# Editing a nanobody against a bacterial HPr family phosphocarrier protein

The target is a bacterial HPr family phosphocarrier protein: MSKIEKDIVVMNKKGLHARPAVLFVQMADKFDVAVTIAKGEEQINGKSIMALLMLGAQYKTPLRVTIDGEDAQRAADAIEEFFAKQEEDLTP

The starting nanobody, numbered sequentially along the chain: QVQLVESGGGSVQAGGSLRLSCAASGYSSSSVAMGWFRQAPGKEREGVAALDSSNGNLYYADSVKGRFTVSLDNAKNTVYLQMNSLKPEDTALYYCAALVRYRLPGGTKIYYLYWGQGTQVTVSA

Co-folded model of the target and the binder:
């Protein structure tokens, strides 16, 4: 098992609203990892759609993402790619 | 078809309490989370409190921890927000939200987020 931490900035100009939150969790669920997302001092389960919505990360918001599990590097790569995209570039 | 009906808003002096209710109807399957958001004039909508029944997690914004309690009555499909020790900065339009999961043939899951119309909470100094 391995643990990876990434500092990520939300580059979706519309922020982390309902559609990106659903797509993120669907992508993250493909990996056997635990995902924790922090915005400042607020920390949430990255595989929870409602928690992502409550976090309310806007465009250019810095996040600290912690990925822990056997698929950690592959999950980290996918997560980094996800946050680099605009809304229209997100696919199911 | 899905409807969220909020109630319990109103005006109260600082230090007071209110209890918001949100009854949800029209689901063909179960909600996976319910909660409360709020929006003050000139500010963005922010999350207040939620209960995620899919994993048992509770969420509270730091500004309301220890003062607000979210709860769910599964039999009535109703979420409550007990708001104690209210402050003028809690003044906002409070929205109920429900996250509903639908399963399609082939095992695909689709999630919809439904919103109520909001109930006003006003806290006087």

Every structure and every effect on binding here is computed rather than measured.

## 1. A33G/D52E/N57I/L99G

What happens to binding if we go with A33G/D52E/N57I/L99G?

Result: Predicted binding gets weaker, so the starting design remains the parent, the best so far, on which each variant is built. The parent's A33 and L99 rest against target M50 and I49, its D52 hydrogen-bonds to target S48, and its N57 grazes target N45. The variant cannot be placed reliably. The two glycines may remove useful packing and loosen the loops.

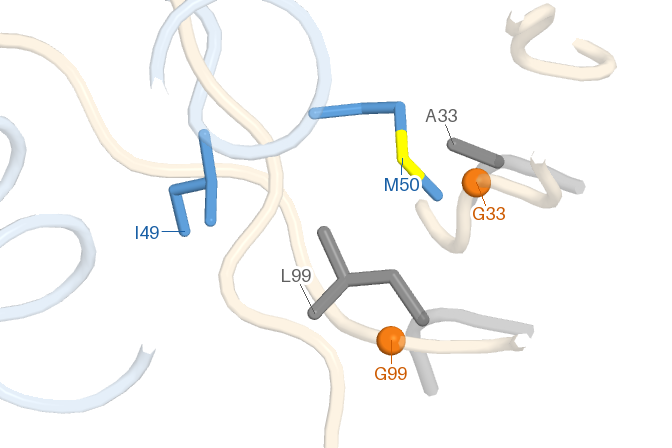
L99G/A33G on the parent's pose near target I49 and M50, with old side chains gray, new ones orange and target residues blue. In every panel, a dashed line is a polar contact in that particular model; the text goes by what most predictions agree on, which may be fewer bonds.

## 2. Y59R/A97W/Y111S

Should we prioritize Y59R/A97W/Y111S when choosing which binders to make?

Result: No, deprioritize it; modelled binding falls. The parent's Y59 covers target I44 and M54, its Y111 covers target V22 and I49, and its A97 just reaches target M50. No dependable pose emerges, but trading two rings for polar side chains plausibly leaves these hydrophobic patches poorly matched.

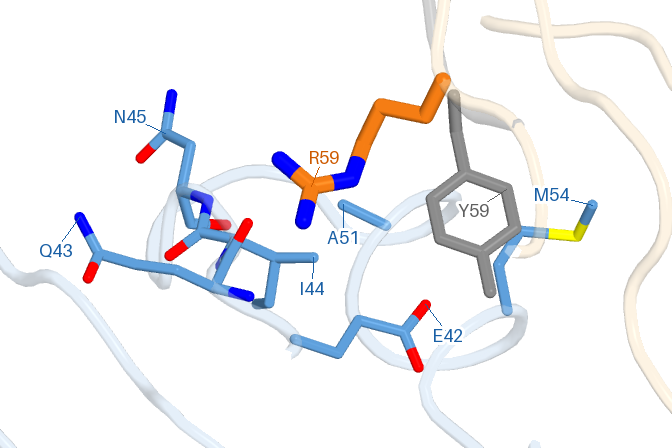
Y59R on the parent's pose near target E42, I44, A51 and M54.

## 3. L99I/K109Q/L113H

Would you keep the L99I/K109Q/L113H variant or drop it?

Result: Drop it; binding is predicted to suffer. In the parent's CDR3 loop, L99 meets target I49, K109 brushes target Q26, and L113 meets target L53. The variant's placement is uncertain. Histidine may be too polar for a leucine partner, though the edits cannot be judged separately.

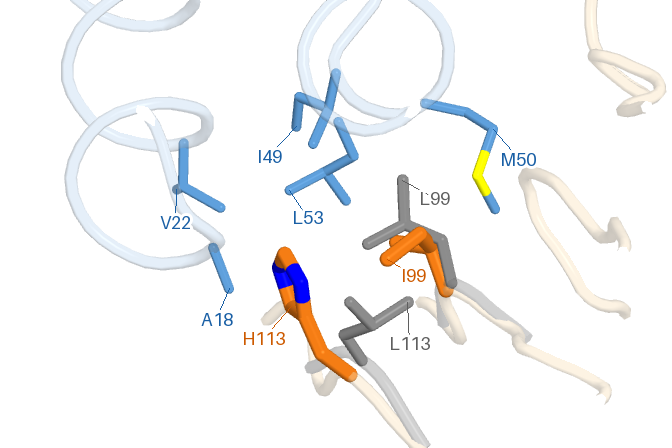
L99I/L113H on the parent's pose near target V22, I49 and L53.

## 4. A33Y/A50R/Y59R

What happens to binding with A33Y/A50R/Y59R?

Result: Computed binding weakens. Binder A33 in CDR1 and A50 in CDR2 both sit against target M50, while binder A50 and Y59 share target M54. Large replacements for the alanines could crowd these methionines, although there is no trustworthy pose to confirm it.

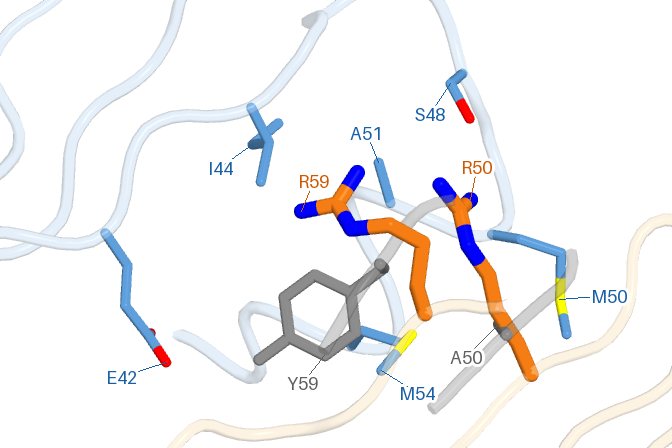
Y59R/A50R near target I44, M50 and M54.

## 5. Y59F/Y111E/L113Y

Does Y59F/Y111E/L113Y deserve priority?

Result: No; predicted binding falls. All three parent residues lie on hydrophobic target side chains, and their new contacts are unresolved. Y59F only removes a hydroxyl, so likelier costs are the charge introduced near target V22 and I49 or the added bulk near target L53.

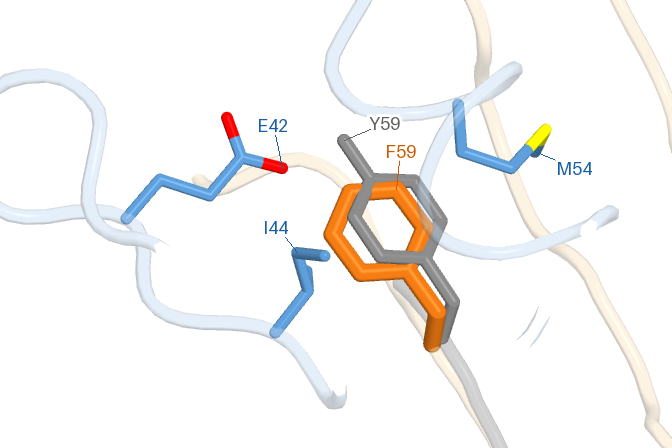
Y59F on the parent's pose near target E42, I44 and M54.

## 6. A33S/A97G/L99R

Would you keep A33S/A97G/L99R?

Result: Drop it; modelled binding suffers. The parent's A33 and, marginally, A97 touch target M50, and its L99 touches target I49. The variant finds no convincing placement. Serine and arginine would bring groups that need polar partners to a greasy patch, which may explain the decline.

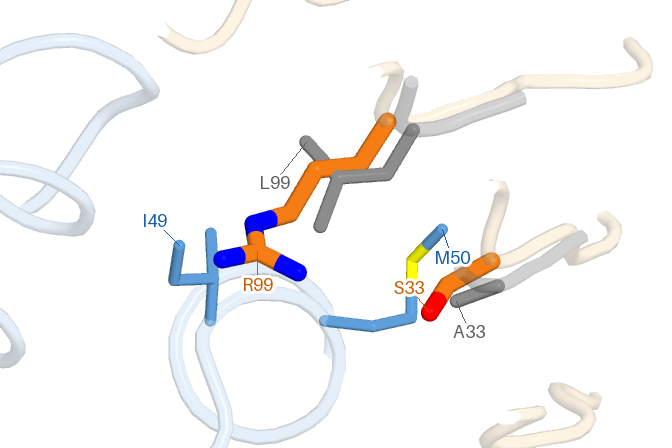
L99R/A33S on the parent's pose near target I49 and M50.

## 7. G35P/Y111V/L113M

What happens if we go with G35P/Y111V/L113M?

Result: Binding is expected to weaken. Binder G35 skims target M50, while binder Y111 and L113 cover target V22, I49 and L53. Without a reliable new pose, we can only suggest that proline disturbs the strand at the end of CDR1, or that valine lacks tyrosine's reach.

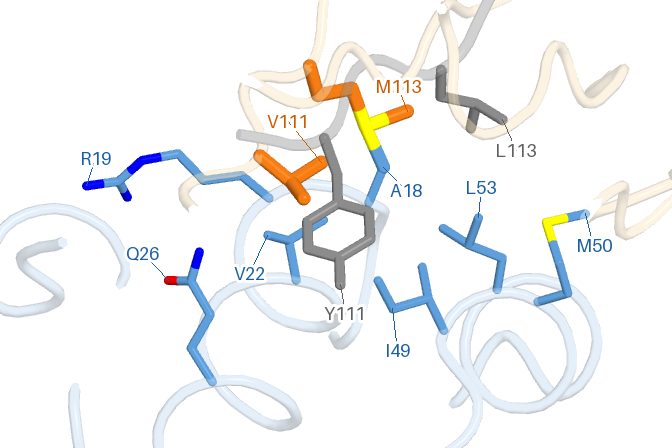
Y111V/L113M near target V22, Q26, I49 and L53.

## 8. D52L/Y59F/L99M/Y111R

Should we prioritize D52L/Y59F/L99M/Y111R?

Result: No; computed binding falls. Leucine's side chain cannot replace the hydrogen bond from binder D52 to target S48, and Y111R puts a charge where a ring meets target V22 and I49. Either could matter more than the two conservative edits, but the variant's contacts remain unknown.

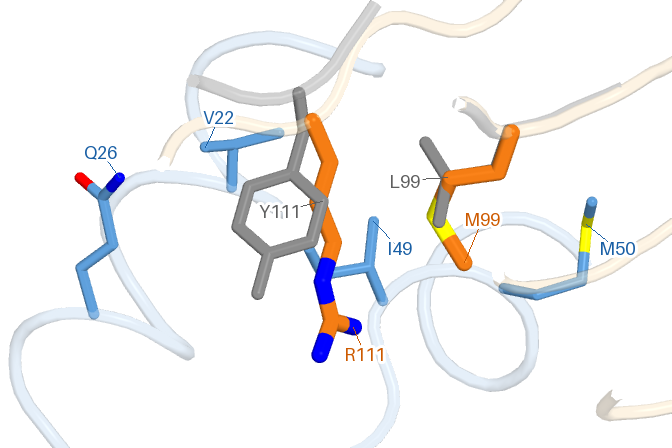
Y111R/L99M on the parent's pose near target V22, Q26, I49 and M50.

## 9. D52E/L99S/Y111F/Y112E

Would you keep D52E/L99S/Y111F/Y112E or drop it?

Result: Keep it; predicted binding improves greatly, and this becomes the parent. Binder E52 retains the hydrogen bond to target S48, and binder S99 still touches target I49. Where the tyrosine meets target V22 and I49, binder F111 lies across target V25, Q26, D29 and I49. Binder position 112 has no lasting contact either way.

Two unedited binder residues also gain partners: K109 forms a salt bridge with target D29, and L113 reaches target V22. CDR3 seems to settle more fully against that helix, though no single edit can take the credit.

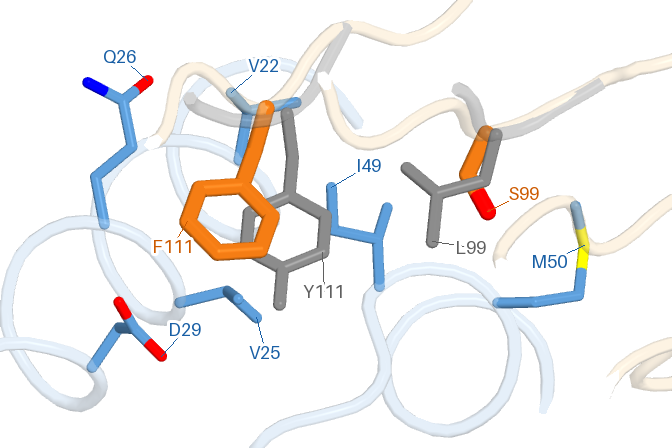
Y111F/L99S near target V25, Q26, D29 and I49, with the earlier binder laid onto the variant's pose.

## 10. V32L/R101L/K109R

What happens to binding with V32L/R101L/K109R?

Result: Modelled binding improves, and all three edits carry forward. Binder R109 keeps lysine's packing and salt bridge with target D29, and both it and binder F111 gain backbone hydrogen bonds with target Q26. Arginine's broad charged tip may serve both target residues at once. Binder positions 32 and 101 make no stable contact before or after, but could contribute indirectly.

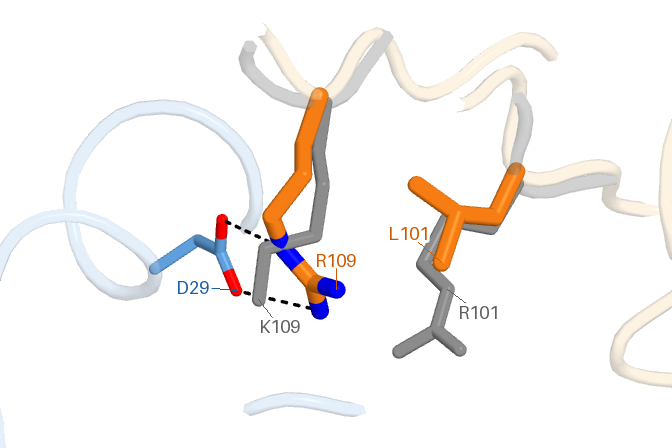
K109R/R101L shown with target D29.

## 11. M34F/E52D/Y59L/S99I

Should M34F/E52D/Y59L/S99I be a priority to make?

Result: No; predicted binding falls sharply. The shorter binder D52 loses the hydrogen bond to target S48. Binder I99 adds contact with target M50, yet binder L113 leaves target I49 and binder R109 stops packing against target D29, suggesting that CDR3 shifts. Binder L59 keeps the parent's contacts, now target A51 and M54, and binder position 34 still only grazes target M50.

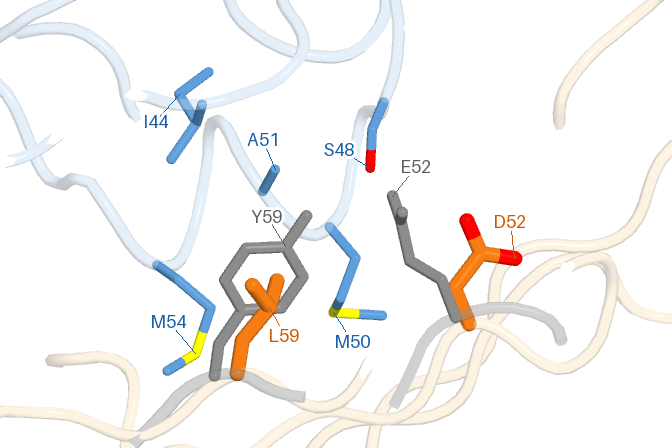
Y59L/E52D near target S48, A51 and M54.

## 12. A50W/E52G/R109E/L113K

Do we keep A50W/E52G/R109E/L113K?

Result: Drop it; computed binding suffers badly, with no credible pose. The parent's L113 nestles among target A18, V22, I49 and L53, an unlikely home for lysine. R109E would face target D29 with a like charge, E52G removes the side chain bonding to target S48, and A50W may crowd target M50 and M54.

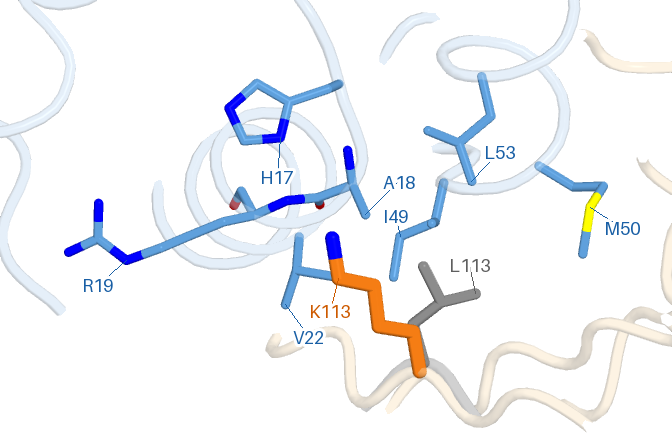
L113K on the parent's pose near target A18, V22, I49 and L53.

## 13. A97W/R109Y/L113F

What does A97W/R109Y/L113F do to binding?

Result: Predicted binding gets much weaker. Tyrosine cannot reproduce binder R109's salt bridge with target D29. The other new rings may be too bulky beside target M50 and in the patch that binder L113 fills, though the variant's geometry is too uncertain to tell.

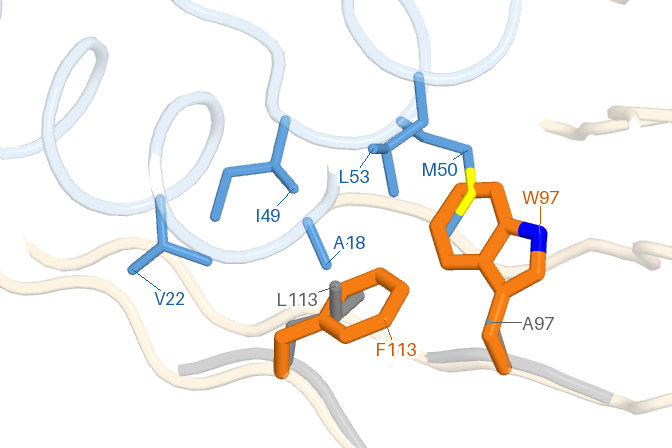
L113F/A97W on the parent's pose near target V22, I49, M50 and L53.

## 14. A33G/N57T/T108S/F111Y

Should we prioritize A33G/N57T/T108S/F111Y?

Result: No particular reason; modelled binding is about the same, and the parent stays. Binder Y111 keeps phenylalanine's contacts and adds a hydrogen bond to target D29, while binder G33 gives up most of alanine's contact with target M50. These may cancel, or both may matter little. Binder positions 57 and 108 have no steady partner in either design.

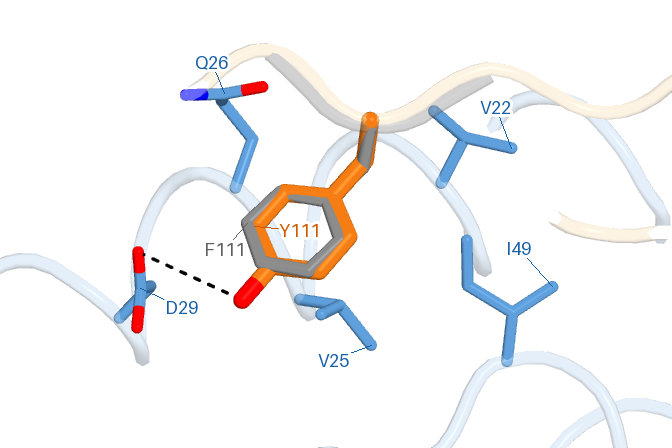
F111Y near target V25, Q26, D29 and I49.

## 15. M34I/E52H/Y59V

Would you keep M34I/E52H/Y59V or drop it?

Result: Drop it; binding is predicted to suffer. Binder H52 brushes target S48 and M50 without glutamate's hydrogen bond. Binder V59 loses target A51 and scarcely reaches target M54, so valine is probably too short. Binder position 34 stays at the edge of target M50.

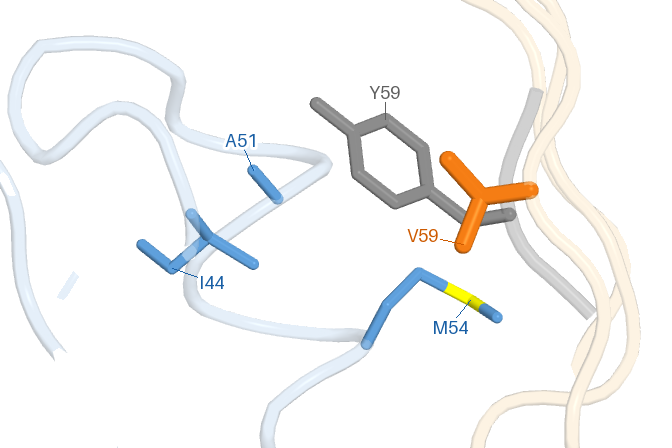
Y59V near target I44, A51 and M54.

## 16. A97L/R109S/L113N

What happens if we choose A97L/R109S/L113N?

Result: Computed binding gets far weaker, and the pose is unresolved. Serine lacks the charge and reach that binder R109 offers target D29, and asparagine seems ill suited to binder L113's hydrophobic surroundings. A97L also adds bulk near target M50, with unknown effect.

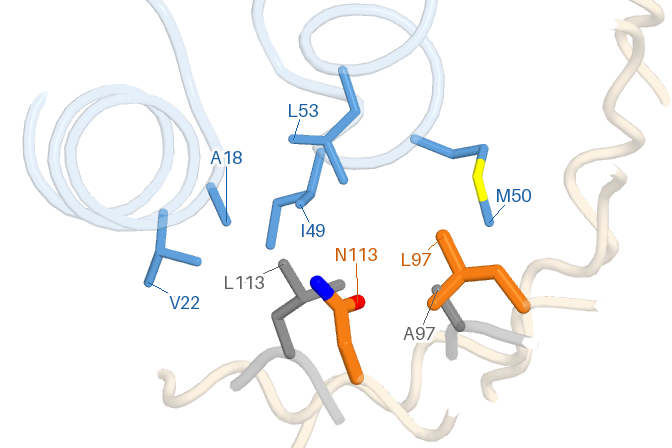
L113N/A97L near target A18, V22, I49, M50 and L53.

## 17. Y59R/S99L/L113Y

Is Y59R/S99L/L113Y one to prioritize?

Result: No; predicted binding falls steeply. Y59R brings charge to the contact with target A51 and M54, while the other edits enlarge two binder residues that both touch target I49. Crowding there is plausible, but no reliable pose shows it.

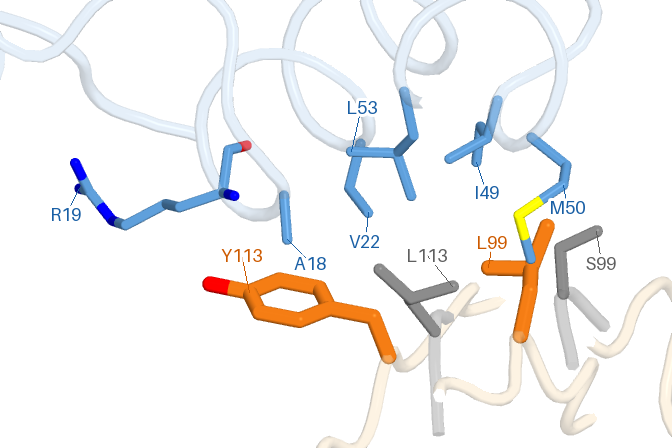
L113Y/S99L near target V22, I49, M50 and L53.

## 18. S31I/Y59L/G106D

Would you keep the S31I/Y59L/G106D variant?

Result: Keep it; modelled binding improves, and it becomes the parent. Binder L59 covers target A51 and M54 as tyrosine does, a reasonable hydrophobic match. Binder positions 31 and 106 have no persistent contact before or after, so the contacts do not explain the gain. Y59L also appears in variant 11, a reminder that a losing combination can contain an acceptable edit.

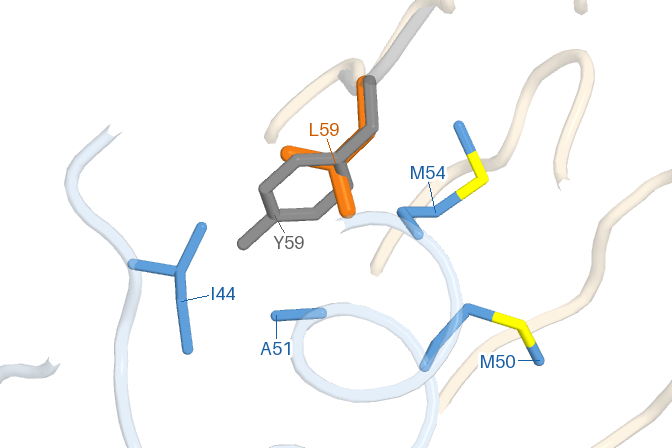
Y59L near target I44, M50, A51 and M54.

## 19. S53R/V100A/F111P

What happens to binding with S53R/V100A/F111P?

Result: Predicted binding weakens, and the parent stands. Binder P111 still meets target V25 and Q26, backbone hydrogen bond included, but loses target D29 and I49. Binder R109 also loses its hydrogen bond, packing and salt bridge, suggesting that the ring helps position it. Binder positions 53 and 100 make no steady contact in either design.

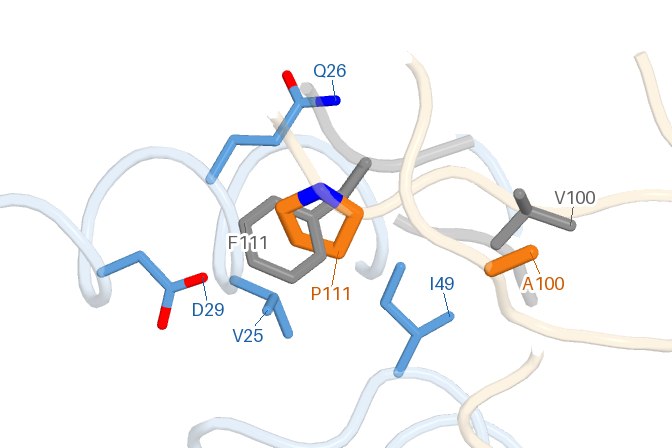
F111P/V100A shown with target V25, Q26, D29 and I49.

## What does this target want from a binder?

The best design overall is variant 18, predicted to bind far better than the start: QVQLVESGGGSVQAGGSLRLSCAASGYSSSILAMGWFRQAPGKEREGVAALESSNGNLLYADSVKGRFTVSLDNAKNTVYLQMNSLKPEDTALYYCAASVLYRLPDGTRIFELYWGQGTQVTVSA

It carries S31I/V32L/D52E/Y59L/L99S/R101L/G106D/K109R/Y111F/Y112E.

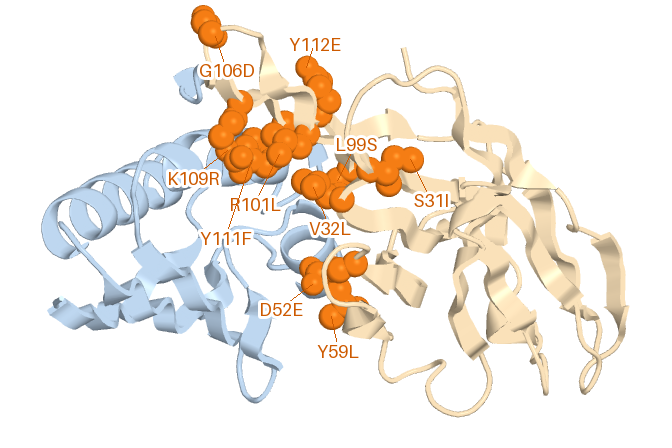
The whole final complex, with the target pale blue, the binder pale orange and side chains that differ from the start as orange spheres.

The predictions favor modestly sized side chains against the target's hydrophobic helix. Binder A33, A50 and framework F37 surround target M50, with F37 also reaching target L53 and M54. Binder L59 covers target A51 and M54, a small binder S99 touches target I49, and binder L113 fits among target A18, V22, I49 and L53.

Around that core, they favor glutamate at binder position 52 to hydrogen-bond with target S48, and arginine at binder position 109 to engage target D29 and Q26. Binder position 111 does best with an aromatic ring across target V25, Q26, D29 and I49, whether phenylalanine or, apparently, tyrosine once the loop lies that way.

Because every variant combines edits, the cautions are inferences. The predictions disfavor bulky residues at binder positions 33, 50 and 97, enlarging S99, arginine or valine at 59, and the tested replacements for L113. They also argue against giving up the hydrogen bond at 52, the positive charge at 109 or the aromatic ring at 111.